Designing a nanobody against a trypanosomatid DUF306 protein

The surface this nanobody covers is made of neighboring strands and a methionine-rich loop beside them. The strands offer a mix of charged, polar and nonpolar side chains, while the loop is largely hydrophobic. This patch belongs to our target, a DUF306 domain-containing protein from Trypanosomatidae, and the sequence we use may be just one domain of it.

Here is the target: MEMKSLIGKYRVLSVNGRPAPAGVTVEFKPGENSGTIQMHAKVANFMNGQLKLGNRKLSGTLVSTMMLGSDDLMNIENALSQGFMDGMAYTVHDGGKLTLKSNTHTIKLVPA

And here is the starting nanobody: EVQLVESGGGLVQPGGSLTLSCAASGFTFSDYAMAWYRQAPGKKRELVAGVDKDGKTSYMDSVKGRFTISRDNAKNSVYLQMNSLRAEDTAVYYCAANLMIDPWKMLNYWGQGTLVTVSS

All the structures are computed, so every effect on binding is a prediction and none is a measurement. Residues are numbered sequentially along each chain, without an antibody numbering scheme.

At the start, the binder's A35 in CDR1, Y37 and L47 in the framework, and A96 and N98 in CDR3 gather around M66 in the target's loop. The binder's N98 and N108 hydrogen-bond to the backbone of target S64. CDR3 also reaches over the strands through M100, P103, W104 and M106. In each round, a script makes substitutions in the parent sequence, meaning the best design so far, and we compare the variant with that parent.

Round 1 tries S58M/A96Y/W104Q/M106T, which is predicted to weaken binding greatly. In the parent, the binder's W104 lies against target E27, K29, Q38, M39 and H40, while its M106 spans the strand around target F46 and the loop around target S64. Both become smaller and more polar, and binder positions 58 and 96 gain bulk near the loop. The variant has no reliable pose, and we cannot assign the loss to any one change.

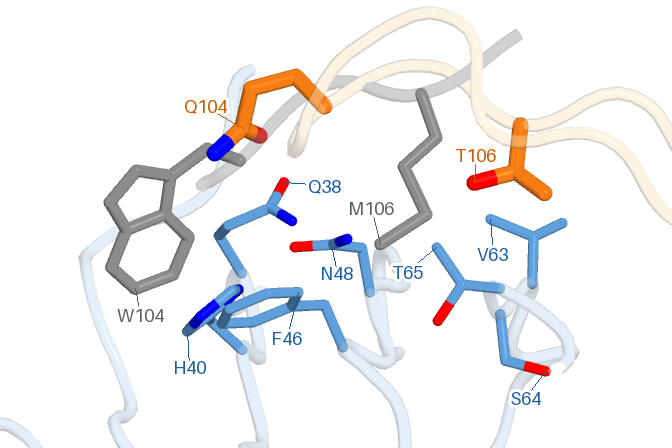
M106T and W104Q, with old side chains in gray, new ones in orange, and target residues including Q38, H40, F46 and V63 in blue. Here and below, any dashes link polar atoms that lie close in one sampled model; the text goes by what most predictions agree on, which may be fewer bonds.

Round 2 makes W104A alone, and this is predicted to weaken binding sharply. Alanine removes the broad indole ring that rests on the target's strands, and the nanobody can no longer be placed with confidence. I infer that this tryptophan is an anchor for CDR3.

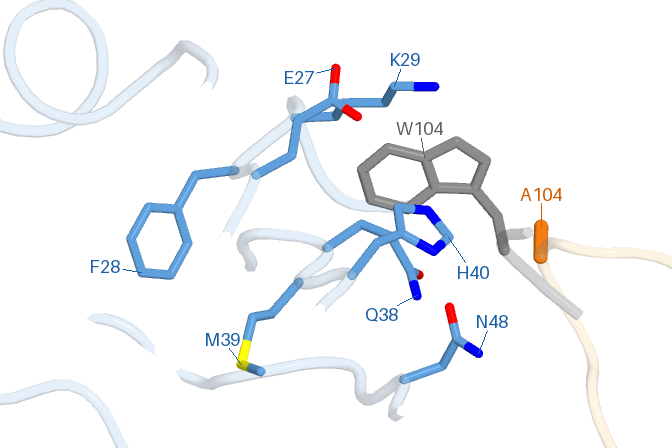
W104A beside target E27, K29, Q38, M39 and H40.

In round 3, P103K/K105Y is predicted to strengthen binding. The binder's new K103 keeps the backbone hydrogen bonds to target H40 and N48 and adds a salt bridge to target E27. At binder position 105, a lysine that only grazes target N48 gives way to a tyrosine resting against target Q38. The binder's W104 also gains a backbone hydrogen bond to that glutamine, although its M100 loses contact with target T65. Either substitution could supply the benefit, and both enter the parent sequence.

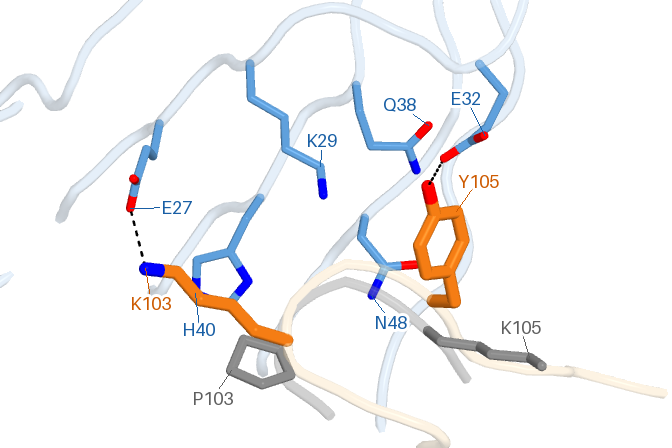
P103K and K105Y with target E27, E32, Q38, H40 and N48.

Round 4 brings N98L, predicted to weaken binding by a wide margin. The binder's asparagine sits against target T65 and M66 and hydrogen-bonds to the backbone of target S64. Leucine is similar in size, but its side chain cannot make that bond. No dependable pose emerges, which suggests that this position needs a polar group despite its greasy neighbor.

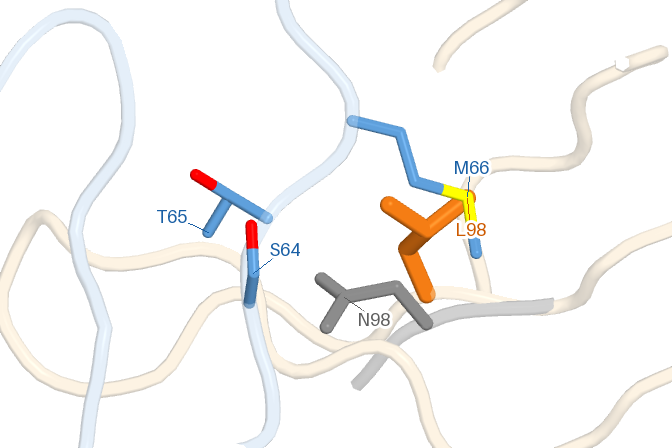
N98L laid onto the earlier design's pose, near target S64, T65 and M66.

With N108V in round 5, the change is predicted to weaken binding severely. This CDR3 asparagine touches target V63 and also bonds to the backbone of target S64. Valine might seem a natural partner for another valine, but it is shorter and has no amide, and the modeled complex becomes uncertain. The missing hydrogen bond is a plausible cause.

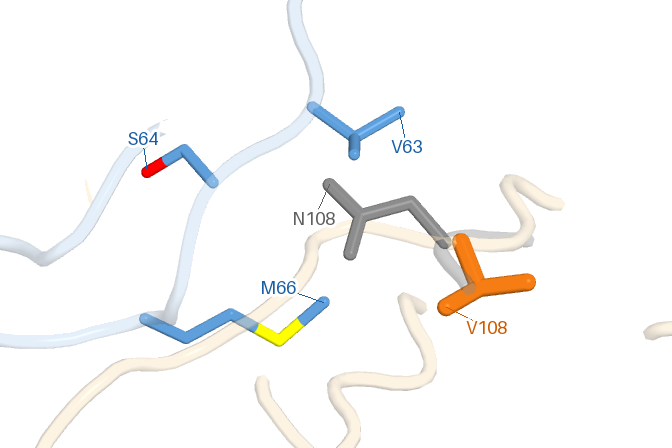
N108V laid onto the earlier design's pose, near target V63, S64 and M66.

Round 6 combines K103E/N108G, a pair predicted to weaken binding greatly. Glutamate at binder position 103 keeps the backbone bonds but loses the salt bridge, putting a negative charge near target E27. Glycine at binder position 108 loses the bond to target S64 and hardly reaches target V63. Both changes look unfavorable, and this round cannot separate them.

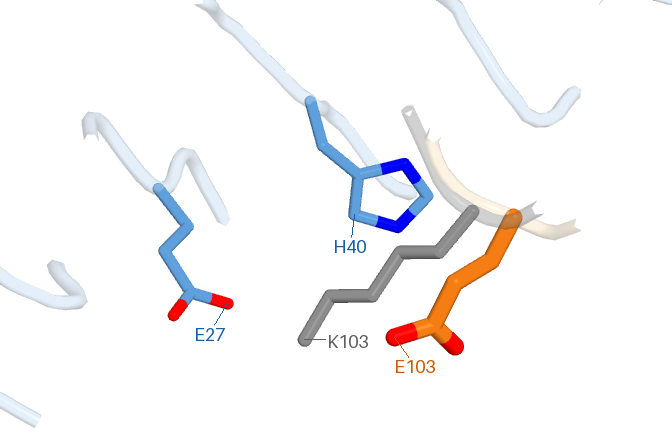
K103E with target E27 and H40.

Round 7 moves to CDR1 with A33D, which is predicted to strengthen binding. The alanine makes no consistent contact with the target, and the aspartate only brushes target M66, so the contacts do not explain the gain. D33 joins K103 and Y105 in the parent sequence.

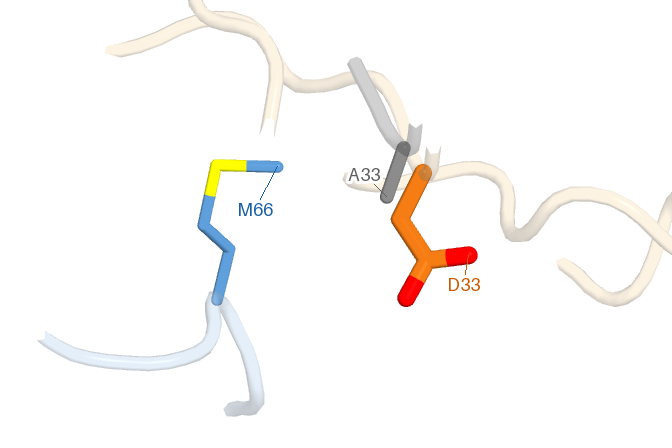
A33D near target M66.

In round 8, A35I/N98S is predicted to weaken binding substantially. Both binder positions border target M66. Isoleucine adds a branched side chain where a methyl group already makes contact, while serine shortens a residue that lies against target T65 as well. Crowding and lost packing are both possible, but there is no trustworthy pose in which to check.

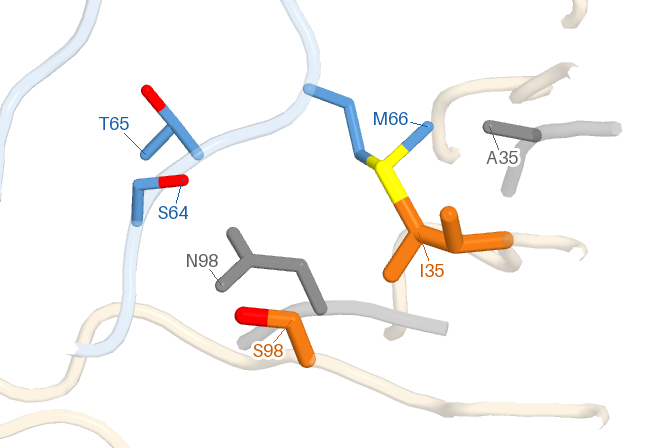
N98S and A35I around target S64, T65 and M66.

Round 9 tests Y59R/A97V, and the pair is predicted to weaken binding. Before and after, binder position 59 in CDR2 only skims target L68, and position 97 in CDR3 only skims target M66. Elsewhere, the binder's M60 leaves target L68 and its N108 picks up target M66. These small rearrangements offer no clear explanation.

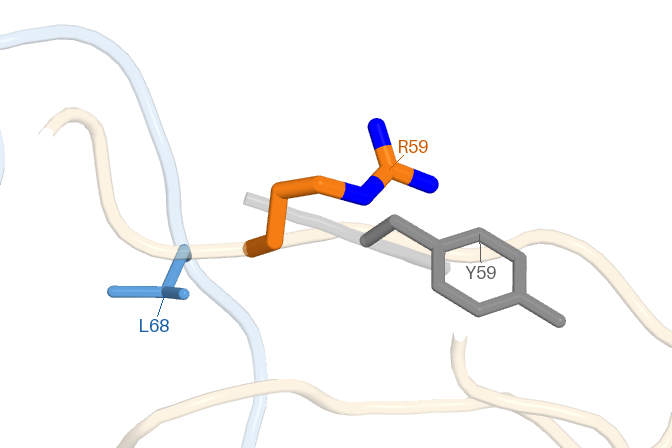
Y59R beside target L68.

W104F/Y105G, in round 10, is predicted to weaken binding greatly. Phenylalanine preserves much of the tryptophan's packing, but contact with target F28 and the backbone bond to target Q38 disappear. Glycine removes the tyrosine, which in this parent both rests on target Q38 and hydrogen-bonds to target E32. It may also make CDR3 more flexible. Keeping an aromatic ring at binder position 104 is evidently not enough in this combination.

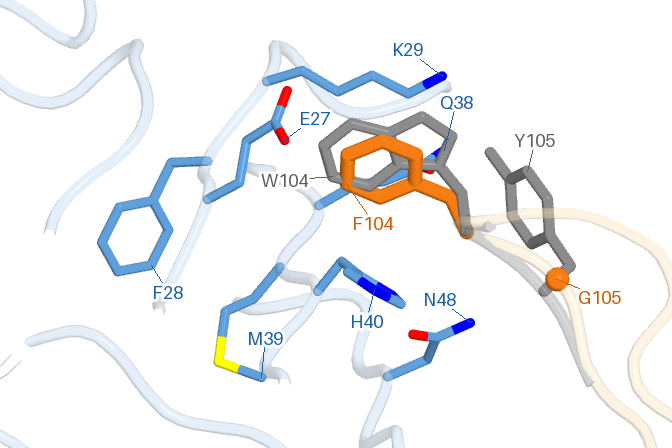
W104F and Y105G with target E27, F28, K29, Q38 and H40.

Round 11 tries W104N, which is predicted to weaken binding. Of the tryptophan's broad footprint, asparagine retains only the contact with target H40. Next door, the binder's K103 loses its salt bridge to target E27 and its backbone bond to target H40, so the ring may help position its neighbor. The penalty is smaller than alanine's in an earlier parent, perhaps because new contacts form elsewhere, including binder K44 against target N78.

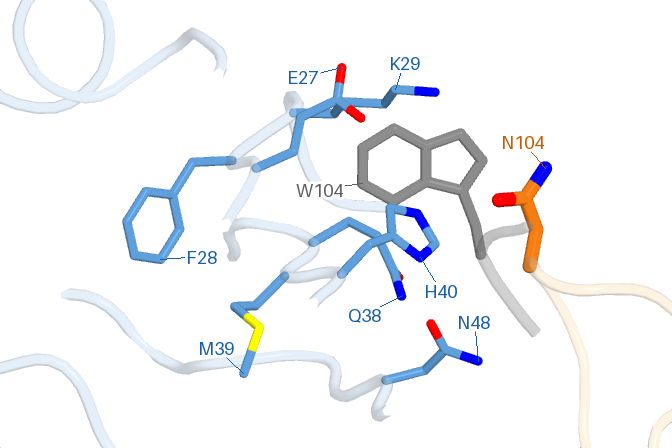
W104N with target E27, F28, Q38, H40 and N48.

Round 12 introduces A35V/N98S/K103R/Y105R, together predicted to weaken binding sharply. The first two substitutions alter the binder's packing around target M66. Arginine keeps the positive charge at binder position 103, but at 105 it replaces the tyrosine that meets target Q38 and E32. With no convincing pose and so many changes, we learn little about arginine itself.

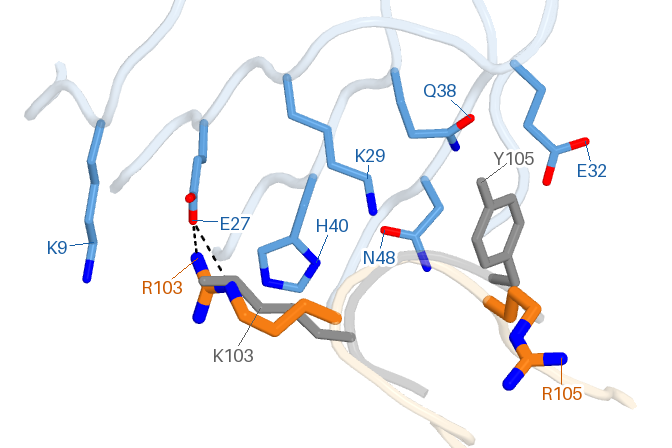
K103R and Y105R among target E27, K29, E32, Q38 and H40.

In round 13, K103L/M106V is predicted to weaken binding a great deal. Leucine keeps the backbone bonds and reaches target F46, but it cannot pair with the charge of target E27. Valine still touches target V63 and S64, yet falls short of target F46, N48 and T65, which methionine reaches. The binder's W104 and Y105 lose hydrogen bonds too. Some added packing on the target's loop apparently cannot make up for all this.

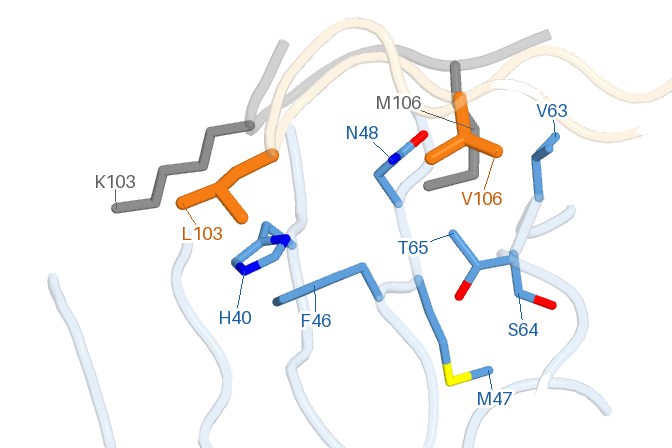
M106V and K103L with target H40, F46, N48, V63 and T65.

Round 14 makes D31I/D54E/L99V/N108Q, a set predicted to strengthen binding. Binder positions 31, 54 and 99, spread across the three CDRs, have no persistent target contact before or after. Glutamine at 108 preserves the hydrogen bond to the backbone of target S64 and lies against target V63, a contact the asparagine no longer makes in this parent. The longer amide is a tempting explanation, but no variant tests it alone. All four substitutions pass into the parent sequence.

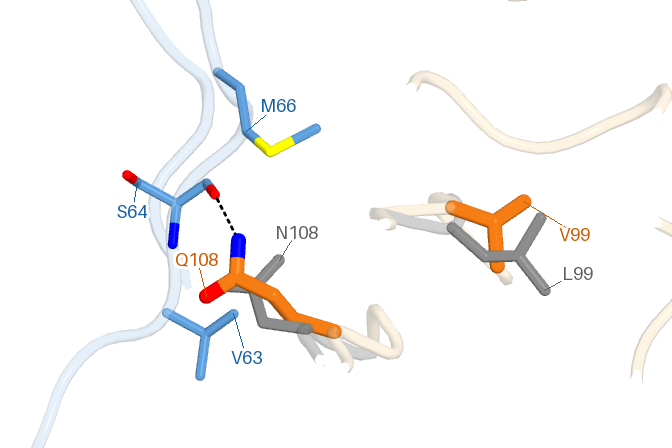
N108Q and L99V with target V63, S64 and M66.

For round 15 we have W104P, predicted to weaken binding drastically. Proline removes the ring that covers the target's strands. It also restricts the backbone and lacks an amide hydrogen, at a position whose backbone bonds to target Q38 and N48. Either effect could explain why the variant finds no well-defined placement.

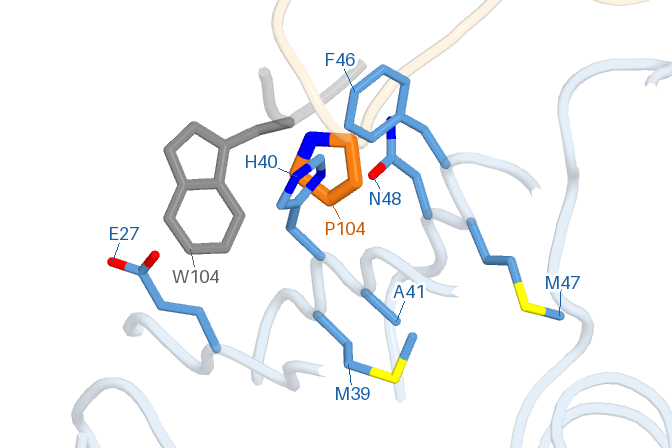
W104P laid onto the earlier design's pose, near target E27, M39, H40 and N48.

Round 16 tries S58D, which is predicted to leave binding about the same. Serine and aspartate alike make only glancing contact with target L68, so this CDR2 position seems peripheral enough to accept a charge. The parent sequence keeps its serine.

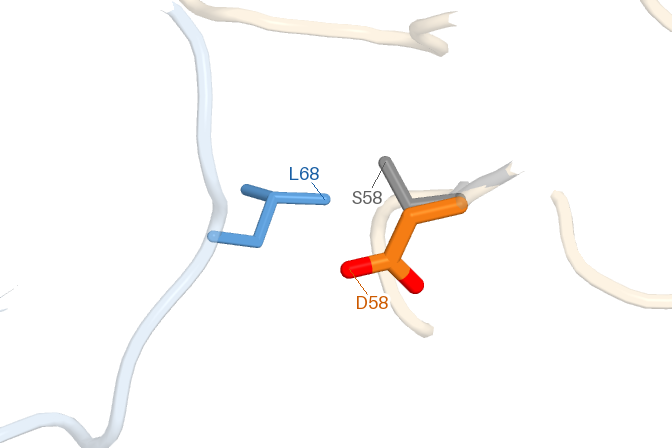
S58D beside target L68.

In round 17, A35F/S58I is predicted to weaken binding greatly. The binder's small A35 already touches target M66, so a phenyl ring may simply not fit, whereas its S58 lies at the rim near target L68. I suspect position 35, though the substitutions come together and the resulting pose is too uncertain to read.

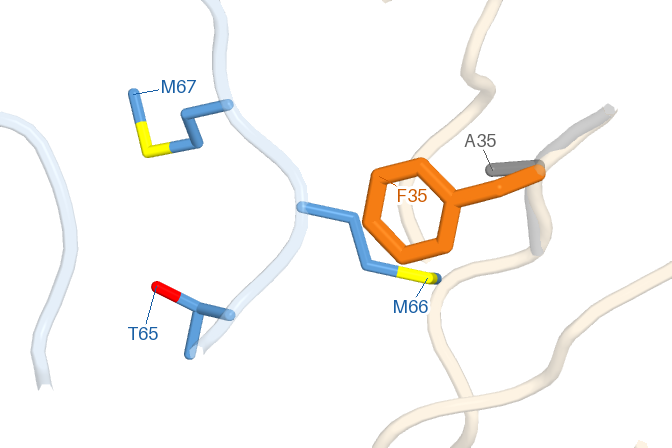
A35F laid onto the earlier design's pose, near target T65, M66 and M67.

Round 18 makes A96F, and it is predicted to weaken binding. In this parent the alanine scarcely reaches target M66, and phenylalanine does make firm contact. But the binder's Y37 and N98 lose their hold on that methionine, and its L47 loses target M67. The ring appears to win its own contact by displacing the loop from its other partners.

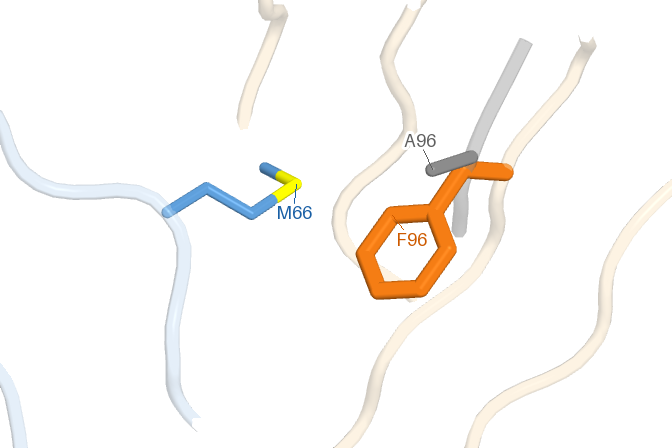
A96F beside target M66.

Round 19 combines M34L/N98I/W104N/M106Y, predicted to weaken binding severely. The binder's M34 only grazes target M66, but the other changes remove the amide that bonds to target S64, the indole over the strands, and the flexible methionine between strand and loop. No credible pose remains, and the individual costs cannot be separated.

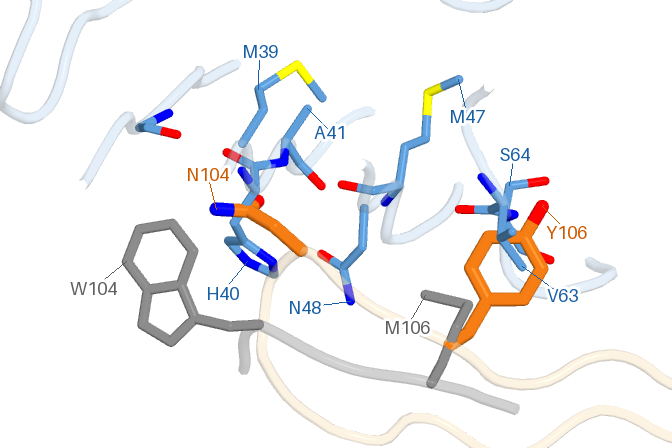
W104N and M106Y laid onto the earlier design's pose, near target E27, H40, N48 and V63.

The best design overall is therefore the one from round 14, carrying D31I/A33D/D54E/L99V/P103K/K105Y/N108Q. Its interface is modeled with confidence, and it is predicted to bind much more strongly than the starting nanobody.

Here is its sequence: EVQLVESGGGLVQPGGSLTLSCAASGFTFSIYDMAWYRQAPGKKRELVAGVDKEGKTSYMDSVKGRFTISRDNAKNSVYLQMNSLRAEDTAVYYCAANVMIDKWYMLQYWGQGTLVTVSS

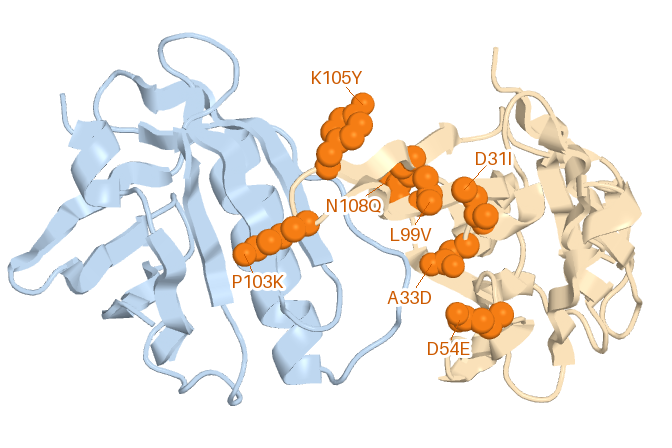
The whole final complex, with the target in pale blue, the binder in pale orange, and side chains that differ from the start as orange spheres.

So what does this target want from a binder? Over the strands, the predictions favor tryptophan at binder position 104, covering the patch from target E27 to K29 and from Q38 to H40. Beside it they favor lysine at 103, pairing with target E27, together with tyrosine at 105. The long, flexible methionine at binder position 106 seems well suited to joining strand and loop, although it is never changed alone.

Along the loop, the predictions favor amide side chains that can hydrogen-bond to the backbone of target S64: asparagine at binder position 98, and glutamine or asparagine at 108. Around target M66, they favor keeping the binder's A35 and A96 small, with its Y37 and L47 completing the contact. They also favor aspartate at binder position 33, for reasons the contacts do not reveal.

The changes to avoid are replacing the binder's W104, putting hydrophobic side chains in place of its amides at 98 and 108, and adding an aromatic ring at 96. On the less direct evidence of combined substitutions, the predictions also argue against enlarging binder position 35 or giving up the positive charge at 103.